# Edits to a minibinder against a nuclear transport factor 2 family protein

The target was a nuclear transport factor 2 family protein from *Mesorhizobium*.

Target sequence: MENLQRKLHMTPQECSRIVKLLEAARINDWDRFKALSDGDFANDQSMREQFDGSRLIIDYDRINLEQQFGFGVNSDGFRLITGRLVPRDDQRQHVILTIYSKNLNDGTFISVWTFHEDLDVSSI

Starting binder: MSKEKLAEIIYLYLKRLKPPIDGFSKEQKKLIIKALLKNQYGIEIEDEEIFDEVFDEVLEEVEN

In silico complex, binder last:
């Protein structure tokens, strides 16, 4: 293992939860998906619509947490983790999964913030 | 990045991602957008005051 690695790594708890969230999406288990988020959704109806749309786009056979997930915000006490998941149809945009992660005294608080198709802003 | 390009990108995110980010506070929306810029395009926001100024202006425009 290189001790000069510069990219922050997800913890085993973060990885395990993300795997379970994506499995719930794969099998269309909304109740499980919701239960796996430690925090309430900002908008339950919106997240249900995001779940229903996003789960159908993802190529679950090409999920690779180490390559697809990174930290967009990393500050005292919390991390905002985003994943860019490959679509089954290569002409579609990637799916973004945004995870809030905060260390607590008795474990890690992990909640789902967004689960939506990416926007291509690179051309602007 | 120019201030004008930043405004266009924030506008696109606020307008096109409104359903996924509706219900978040203003500060949470900023965190989401900054995370998307960093992780998707490698864009790091170095001037927080300029980002906040542009964000507030664009948010008001979108909500009007």
């Amino acid at each position: 293992m290189e001790n000069l690695q510069r990219k922050l790594h997800m913890t085993p708890q973060e990885c395990s939860r993300i795997v379970k969230l994506l499995e719930a999406a794969r099998i269309n288990d909304w109740d499980r998906f919701k239960a796996l988020s430690d925090g309430d959704f900002a908008n339950d109806q919106s997240m249900r619509e995001q779940f229903d749309g996003s789960r159908l786009i993802i190529d679950y056979d090409r999920i690779n947490l180490e390559q697809q997930f990174g930290f967009g915000v990393n500050s005292d006490g919390f991390r905002l983790i985003t994943g860019r998941l490959v679509p089954r149809d290569d002409q579609r945009q990637h799916v973004i999964l945004t995870i809030y992660s905060k260390n607590l005294n008795d474990g890690t608080f992990i909640s789902v913030w967004t689960f939506h198709e990416d926007l291509d802003v690179s051309s602007i | 990045m120019s201030k004008e390009k930043l405004a266009e990108i924030i506008y696109l995110y606020l307008k096109r991602l409104k359903p996924p980010i509706d219900g978040f506070s203003k500060e949470q929306k900023k965190l989401i957008i900054k995370a998307l810029l960093k992780n998707q395009y490698g864009i790091e926001i170095e001037d927080e005051e300029i980002f906040d100024e542009v964000f507030d202006e664009v948010l008001e425009e979108v909500e009007n």

All structures and effects were computed by prediction, and none was measured in a laboratory.

## Step 1. Positions 5, 16, 35 and 40

After Lys5→Tyr/Arg16→Met/Ala35→Gly/Gln40→Val, predicted affinity was about the same, and the starting design remained the running best. In the binder's first helix, Tyr5 made no lasting contact and Met16 kept the packing on target Leu119. In its second, Gly35 gave up packing on target Gly72 and Leu80, and Val40 lost target Ile96 and a hydrogen bond to Asp118. A new bond from binder Tyr13 to that aspartate may have compensated.

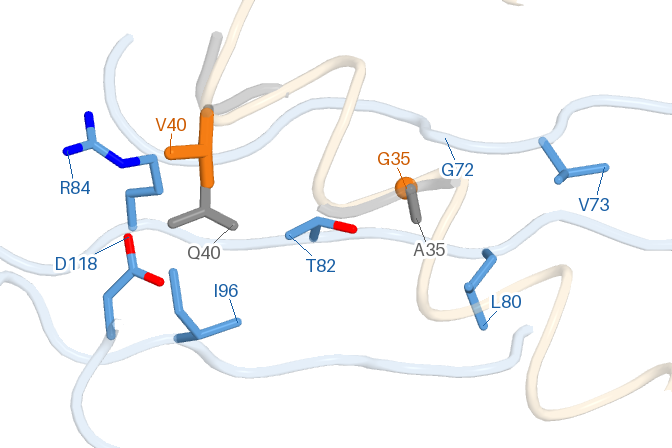
Gln40→Val and Ala35→Gly near target Gly72, Leu80, Arg84 and Asp118, with old side chains gray, new ones orange and target residues blue. Only one of the repeated predictions is pictured each time, with dashes for its possible hydrogen bonds; only those that persist from model to model count as bonds in the text.

## Step 2. Positions 9, 31 and 41

Ile9→Ala/Leu31→Val/Tyr41→Trp rendered the modelled binder far less sticky and was discarded. Two shortened side chains lost hydrophobic contact, Ala9 with target Val121 and Ile124, and Val31 with target Val73. Trp41, lacking tyrosine's hydroxyl, no longer hydrogen-bonded to the backbone of target Leu119 and Val121. Any of these losses could have contributed.

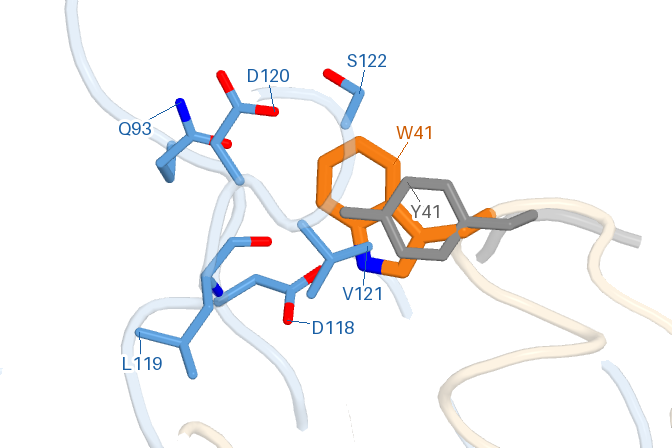
Tyr41→Trp beside target Leu119, Asp120, Val121 and Ser122.

## Step 3. Positions 5 and 35

Prediction placed Lys5→Arg/Ala35→Glu far below the running best. Arg5 gained a hydrogen bond to the backbone of target Ile124, while Glu35 kept target Leu80 but lost Gly72. The likelier culprit was the glutamate, since burying a charge against a nonpolar strand surface is costly.

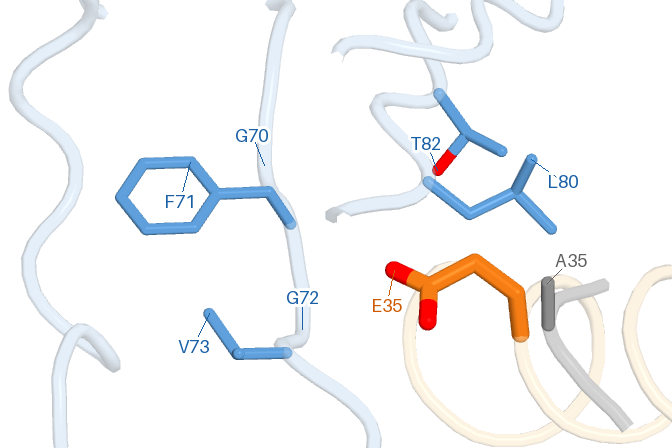
Ala35→Glu against target Gly72, Val73, Leu80 and Thr82.

## Step 4. Positions 19 and 20

With Pro19→Asp/Pro20→Ala, binding was expected to be better, and this variant became the running best. Near the end of the binder's first helix, Asp19 preserved a backbone hydrogen bond to target Ser46. Ala20 still packed on target Gln50 and His116 and added a backbone bond to Gln50, while binder Asp22 bonded to target Asn43. Removing two rigid prolines may have let this turn settle against the target.

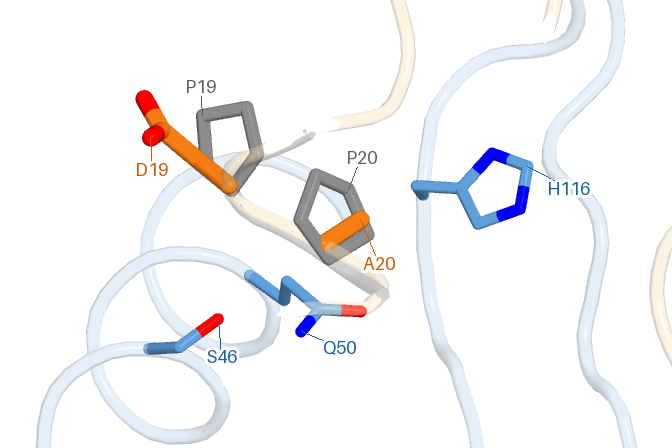
Pro19→Asp and Pro20→Ala beside target Ser46, Gln50 and His116.

## Step 5. Positions 16, 31, 32 and 41

The prediction was that Arg16→Lys/Leu31→Trp/Ile32→Leu/Tyr41→Gln strengthened binding, and all four edits were carried forward. Lys16 moved from target Leu119 to His116 and hydrogen-bonded to the backbone of Glu117. Leu32 extended its packing from target Trp113 to Thr98 and Thr114. Trp31 packed only on target Phe78 in this model, and Gln41 lost the tyrosine's backbone bonds. Better filling of the strand surface plausibly helped, but no edit could be credited alone.

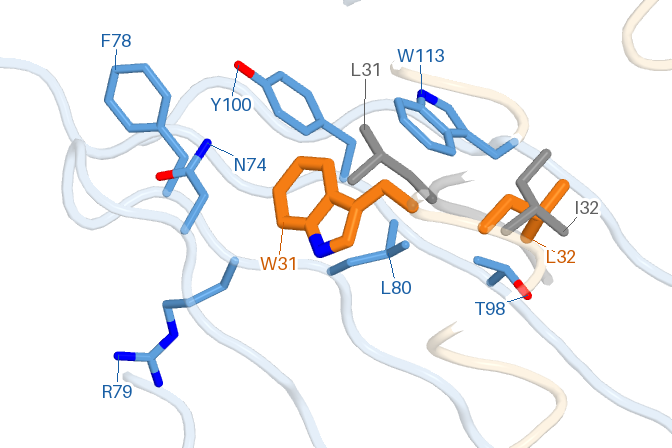
Leu31→Trp and Ile32→Leu among target Phe78, Leu80, Thr98 and Trp113.

## Step 6. Positions 19, 20 and 23

In the Asp19→Pro/Ala20→Ser/Gly23→Ala variant, modelled recognition was poorer than in the running best. Pro19 gained a backbone hydrogen bond to target Asn43, Ser20 added a bond to target Gln50, and Ala23 grazed target Ala42. These gains did not explain the decline; restoring a proline and removing a flexible glycine may have strained the turn.

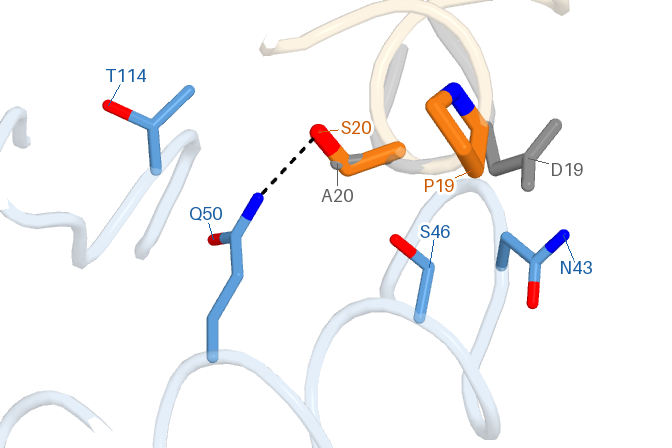
Ala20→Ser and Asp19→Pro near target Asn43, Ser46 and Gln50.

## Step 7. Positions 20 and 40

After Ala20→Phe/Gln40→Phe, predicted affinity was far lower. Phe20 traded a backbone hydrogen bond to target Ser46 for packing on Met47, Gln50, Thr114 and His116. Phe40 could not make the glutamine's bonds to target Thr82 and Arg84. Binder Phe24 and Ala35 also lost packing, suggesting that the rings displaced the binder.

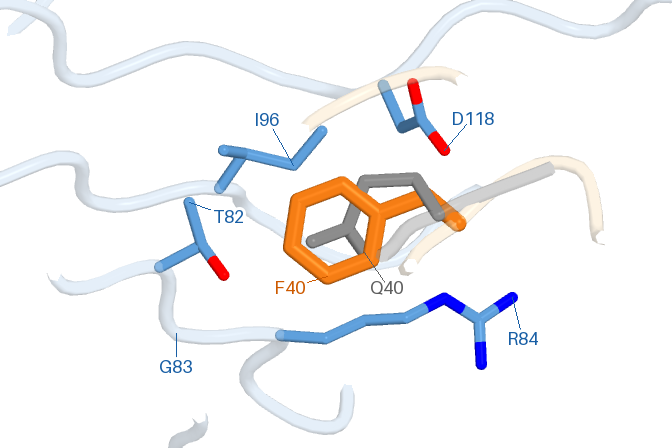
Gln40→Phe against target Thr82, Arg84 and Ile96.

## Step 8. Positions 5, 35 and 54

Lys5→Glu/Ala35→Val/Val54→Ile made the binder stickier in the prediction and gave a new running best. Val35 packed on target Gly72 as well as Leu80, and its neighbours Leu32 and Asn39 gained target Leu80 and Gly70, respectively. A glycine leaves a hollow in a strand surface, which valine plausibly filled. Glu5 simply kept target Ile124, and Ile54, in the binder's third helix, lay outside the interface.

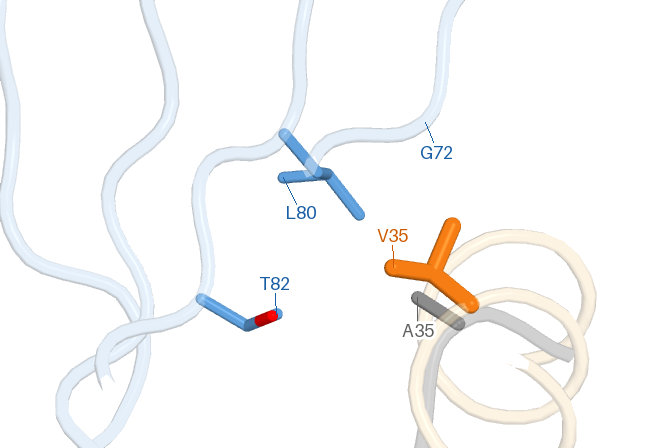
Ala35→Val against target Gly72, Leu80 and Thr82.

## Step 9. Positions 24 and 32

Phe24→Tyr/Leu32→Ile was computed to fall below the running best. Tyr24, in the loop between the binder's first two helices, kept target Ala42 and Trp113, and Ile32 kept target Leu80 and Trp113. These unchanged partners offered no explanation, although elsewhere binder Val35 lost target Gly72 and binder Lys16 lost target His116.

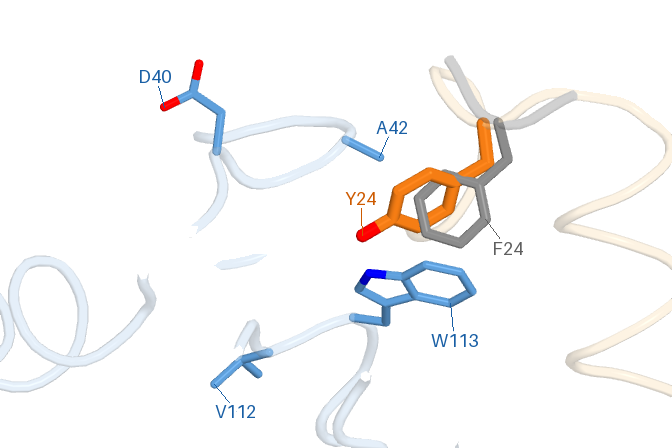
Phe24→Tyr beside target Ala42 and Trp113.

## Step 10. Positions 36 and 39

With Leu36→Phe/Asn39→Asp, binding was expected to be poorer. Phe36 gained packing on target Ile96 and His116, and Asp39 kept the hydrogen bond to target Thr82 but left Gly70. Binder Gln40 lost its own bond to Thr82, so the added bulk or charge may have disturbed this polar cluster.

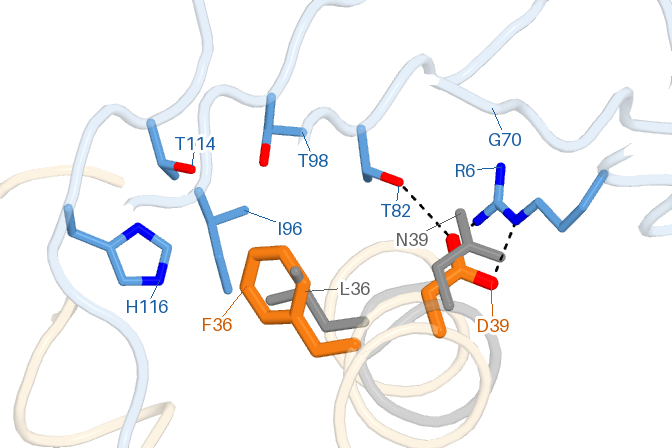
Asn39→Asp and Leu36→Phe near target Gly70, Thr82, Ile96 and His116.

## Step 11. Positions 12, 13, 16 and 19

The model suggested that Leu12→Met/Tyr13→Phe/Lys16→Thr/Asp19→Met weakened binding. Met12 added target Ile124, and Met19 remained peripheral. Phe13 lacked the hydroxyl that had bonded to target Asp118, and the short Thr16 reached neither target His116 nor Glu117. The first helix thus lost polar anchors, a plausible cause.

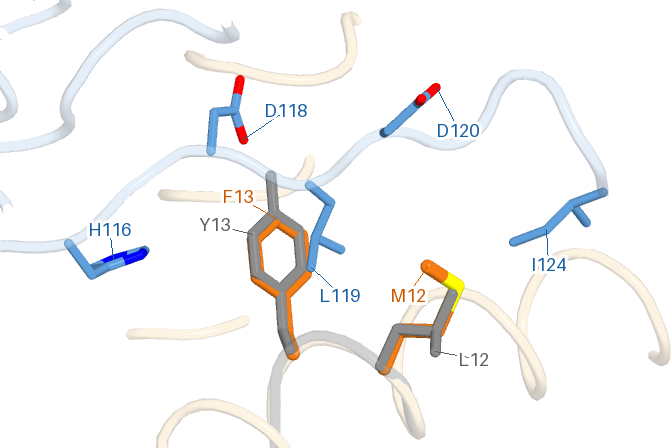
Tyr13→Phe and Leu12→Met beside target Asp118, Leu119 and Ile124.

## Step 12. Positions 16, 19 and 22

In the Lys16→Glu/Asp19→Glu/Asp22→Leu variant, predicted recognition roughly equalled that of the running best, which was retained. Glu16 lost target Glu117 and Leu119 but hydrogen-bonded to His116. Glu19 made a backbone bond to target Asn43, and Leu22 only brushed the surface. Position 16 apparently tolerated either charge on a long, flexible side chain.

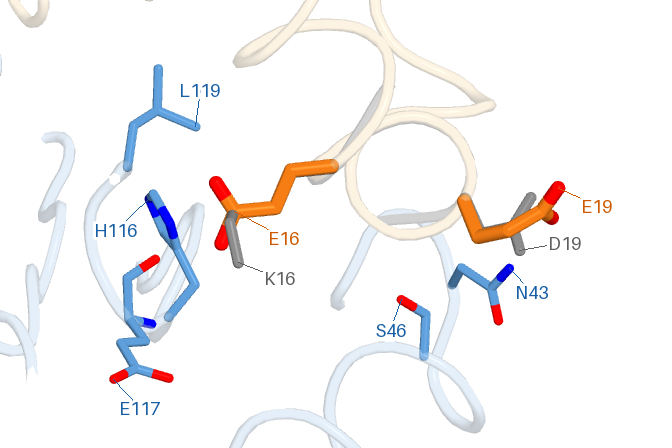
Lys16→Glu and Asp19→Glu near target Asn43, His116 and Glu117.

## Step 13. Positions 21, 31 and 39

After Ile21→Tyr/Trp31→Met/Asn39→Tyr, computed affinity was far lower. In the running best, Trp31 now lay against target Val73, Asn74, Phe78, Arg79, Leu80, Tyr100 and Trp113; the slimmer methionine kept only Phe78 and Trp113. Tyr39 lost the hydrogen bond to target Thr82, as did binder Gln40. Tyr21 gained packing on target Thr114, apparently too little to compensate.

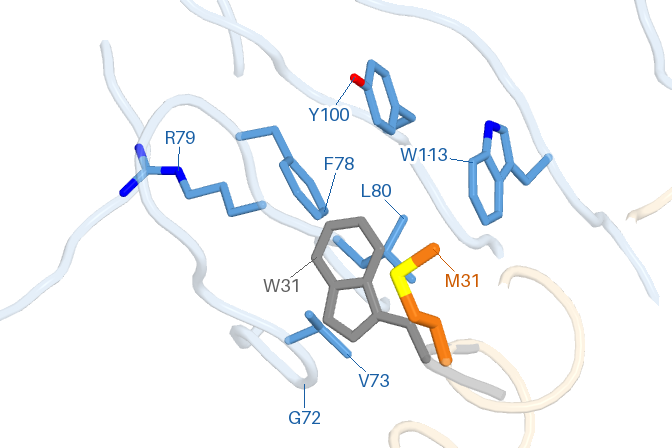
Trp31→Met among target Val73, Phe78, Leu80, Tyr100 and Trp113.

## Step 14. Positions 5, 24 and 35

Glu5→Asp/Phe24→Leu/Val35→Asn left the modelled binder less sticky. Asp5 kept target Ile124, but Leu24 lost target Ala42 and Asn35 lost target Gly72. Binder Asn39 also let go of target Gly70 and Thr82. As in step 3, a polar group at position 35 seemed ill suited to the surface around target Leu80.

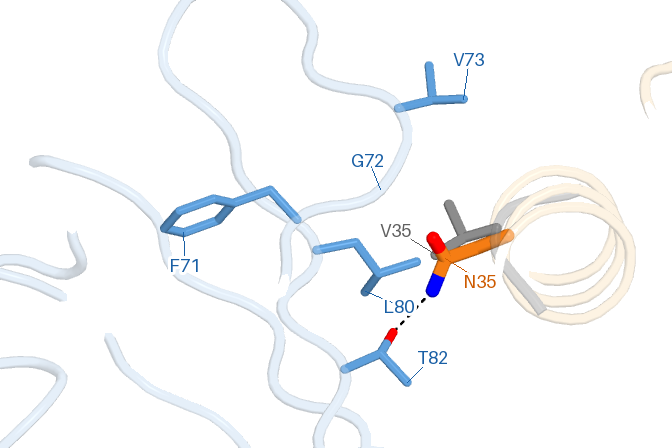
Val35→Asn against target Gly72, Leu80 and Thr82.

## Step 15. Positions 20, 39 and 40

Prediction ranked Ala20→Phe/Asn39→Lys/Gln40→Phe far below the running best. The variant could not be placed reliably on the target, so its contacts were unknown. It repeated the phenylalanines of step 7 and replaced both amides that had bonded to target Thr82, putting a positive charge in the vicinity of target Arg84.

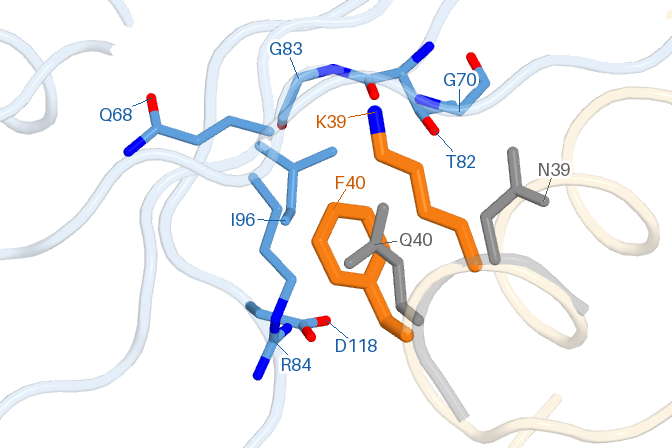
Gln40→Phe and Asn39→Lys, laid onto the earlier design's pose, near target Gly70, Thr82 and Arg84.

## Step 16. Positions 9 and 24

With Ile9→Leu/Phe24→Ile, binding was expected to be poorer. Leu9 packed more firmly on target Ile124, although binder Gln41 lost target Val121. Ile24, like Leu24 before it, kept target Trp113 but lost Ala42, suggesting that an aromatic ring was needed to span both.

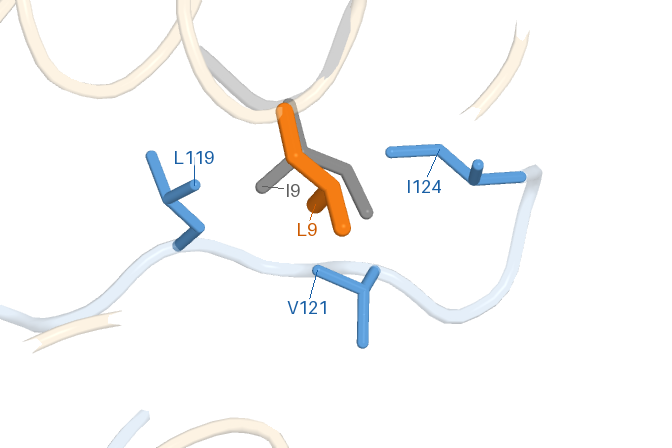
Ile9→Leu beside target Leu119, Val121 and Ile124.

## Step 17. Positions 16, 21 and 36

The prediction was that Lys16→Tyr/Ile21→Trp/Leu36→Ile weakened binding. Trp21 gained a hydrogen bond to target His116 and Ile36 packed on target Ile96, but Tyr16 lost target His116 and Glu117. Binder Leu12, Leu17 and Ala20 lost or changed partners, so the larger rings may have shifted the first helix.

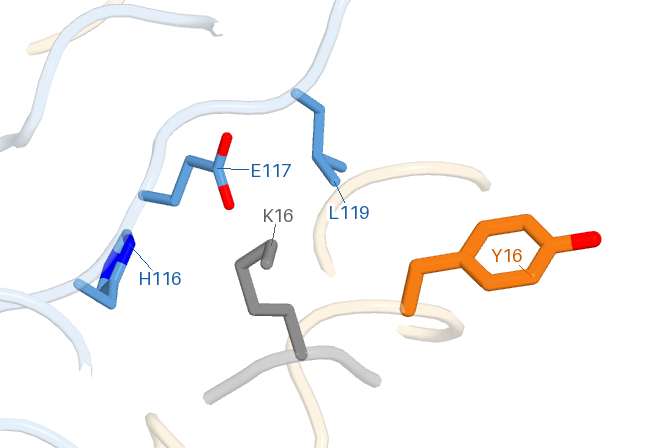
Lys16→Tyr beside target His116, Glu117 and Leu119.

## Step 18. Positions 12, 24, 28 and 41

In the Leu12→Lys/Phe24→Gln/Gln28→Asn/Gln41→Glu variant, modelled recognition was poorer. Lys12 packed on target Leu119 and Ile124, and Asn28 kept target Trp113, but Gln24 lost target Ala42. Glu41 brought a negative charge close to target Asp118, which lost its bond to binder Tyr13. Repulsion and the missing ring were both plausible causes.

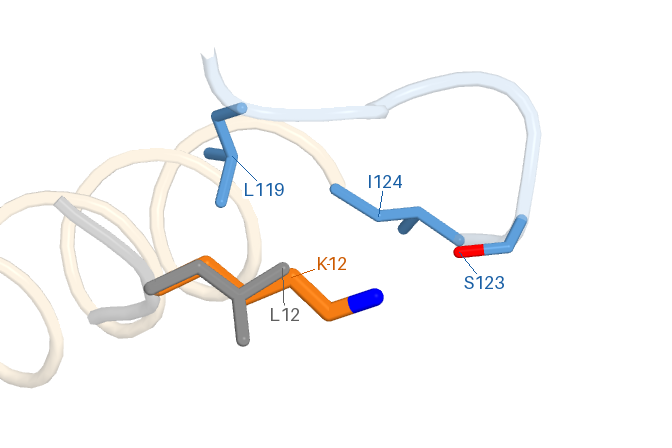
Leu12→Lys near target Leu119, Ser123 and Ile124.

## Step 19. Positions 8, 20 and 36

After Glu8→Lys/Ala20→Phe/Leu36→Trp, predicted affinity was far lower. Lys8 kept target Ile124. Phe20 again exchanged the backbone bond to target Ser46 for packing, and Trp36 reached target Asp118, Leu119 and Val121. Binder Tyr13, Val35 and Asn39 lost target Asp118, Gly72 and Gly70, respectively, as though the bulky rings had levered the helices out of place.

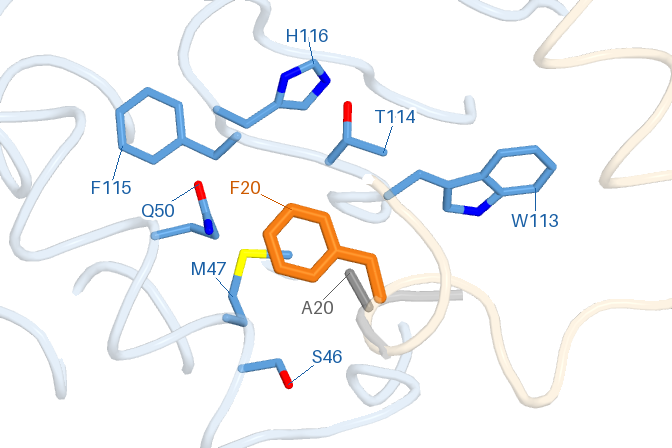
Ala20→Phe among target Ser46, Gln50, Thr114 and His116.

## The final design and what the predictions favored

The best design was that of step 8, which also carried the edits of steps 4 and 5. Its interface was modelled with confidence, and its predicted binding was far better than that of the start.

Final binder: MSKEELAEIIYLYLKKLKDAIDGFSKEQKKWLIKVLLKNQQGIEIEDEEIFDEIFDEVLEEVEN

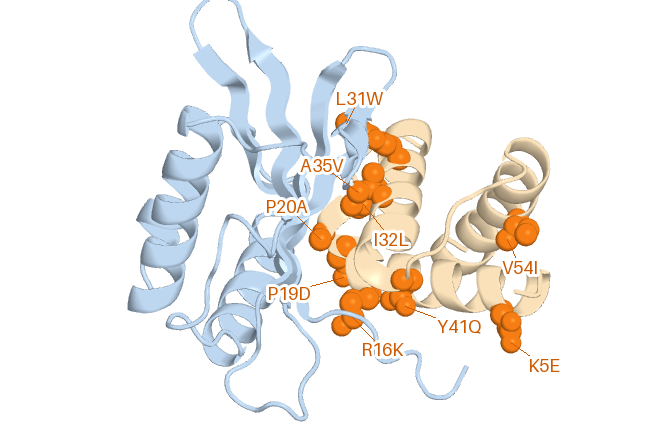
The final complex, with the target pale blue, the binder pale orange and side chains that differ from the start as orange spheres.

Because edits always came in groups, the preferences at single positions remained inferences. On the binder's second helix, the predictions favored nonpolar side chains fitted to the target's strands: a broad tryptophan at 31 by Phe78 and Tyr100, leucine at 32 against Leu80 and Trp113, and a compact valine at 35 over Gly72. Neutral amides at 39 and 40 suited target Thr82 and Arg84. In the binder's loop, phenylalanine at 24 bridged target Ala42 and Trp113, and every variant replacing it fared worse.

On the first helix, they favored leucine at 12 on target Leu119, tyrosine at 13 bonded to target Asp118, a long, flexible side chain at 16, and a small alanine at 20 near target Ser46, with no proline at 19 or 20.

They disfavored aromatic bulk at binder positions 20, 36, 39 and 40, polar or charged groups at 35, a charge at 39, a smaller side chain at 31, and an acid at 41 beside target Asp118.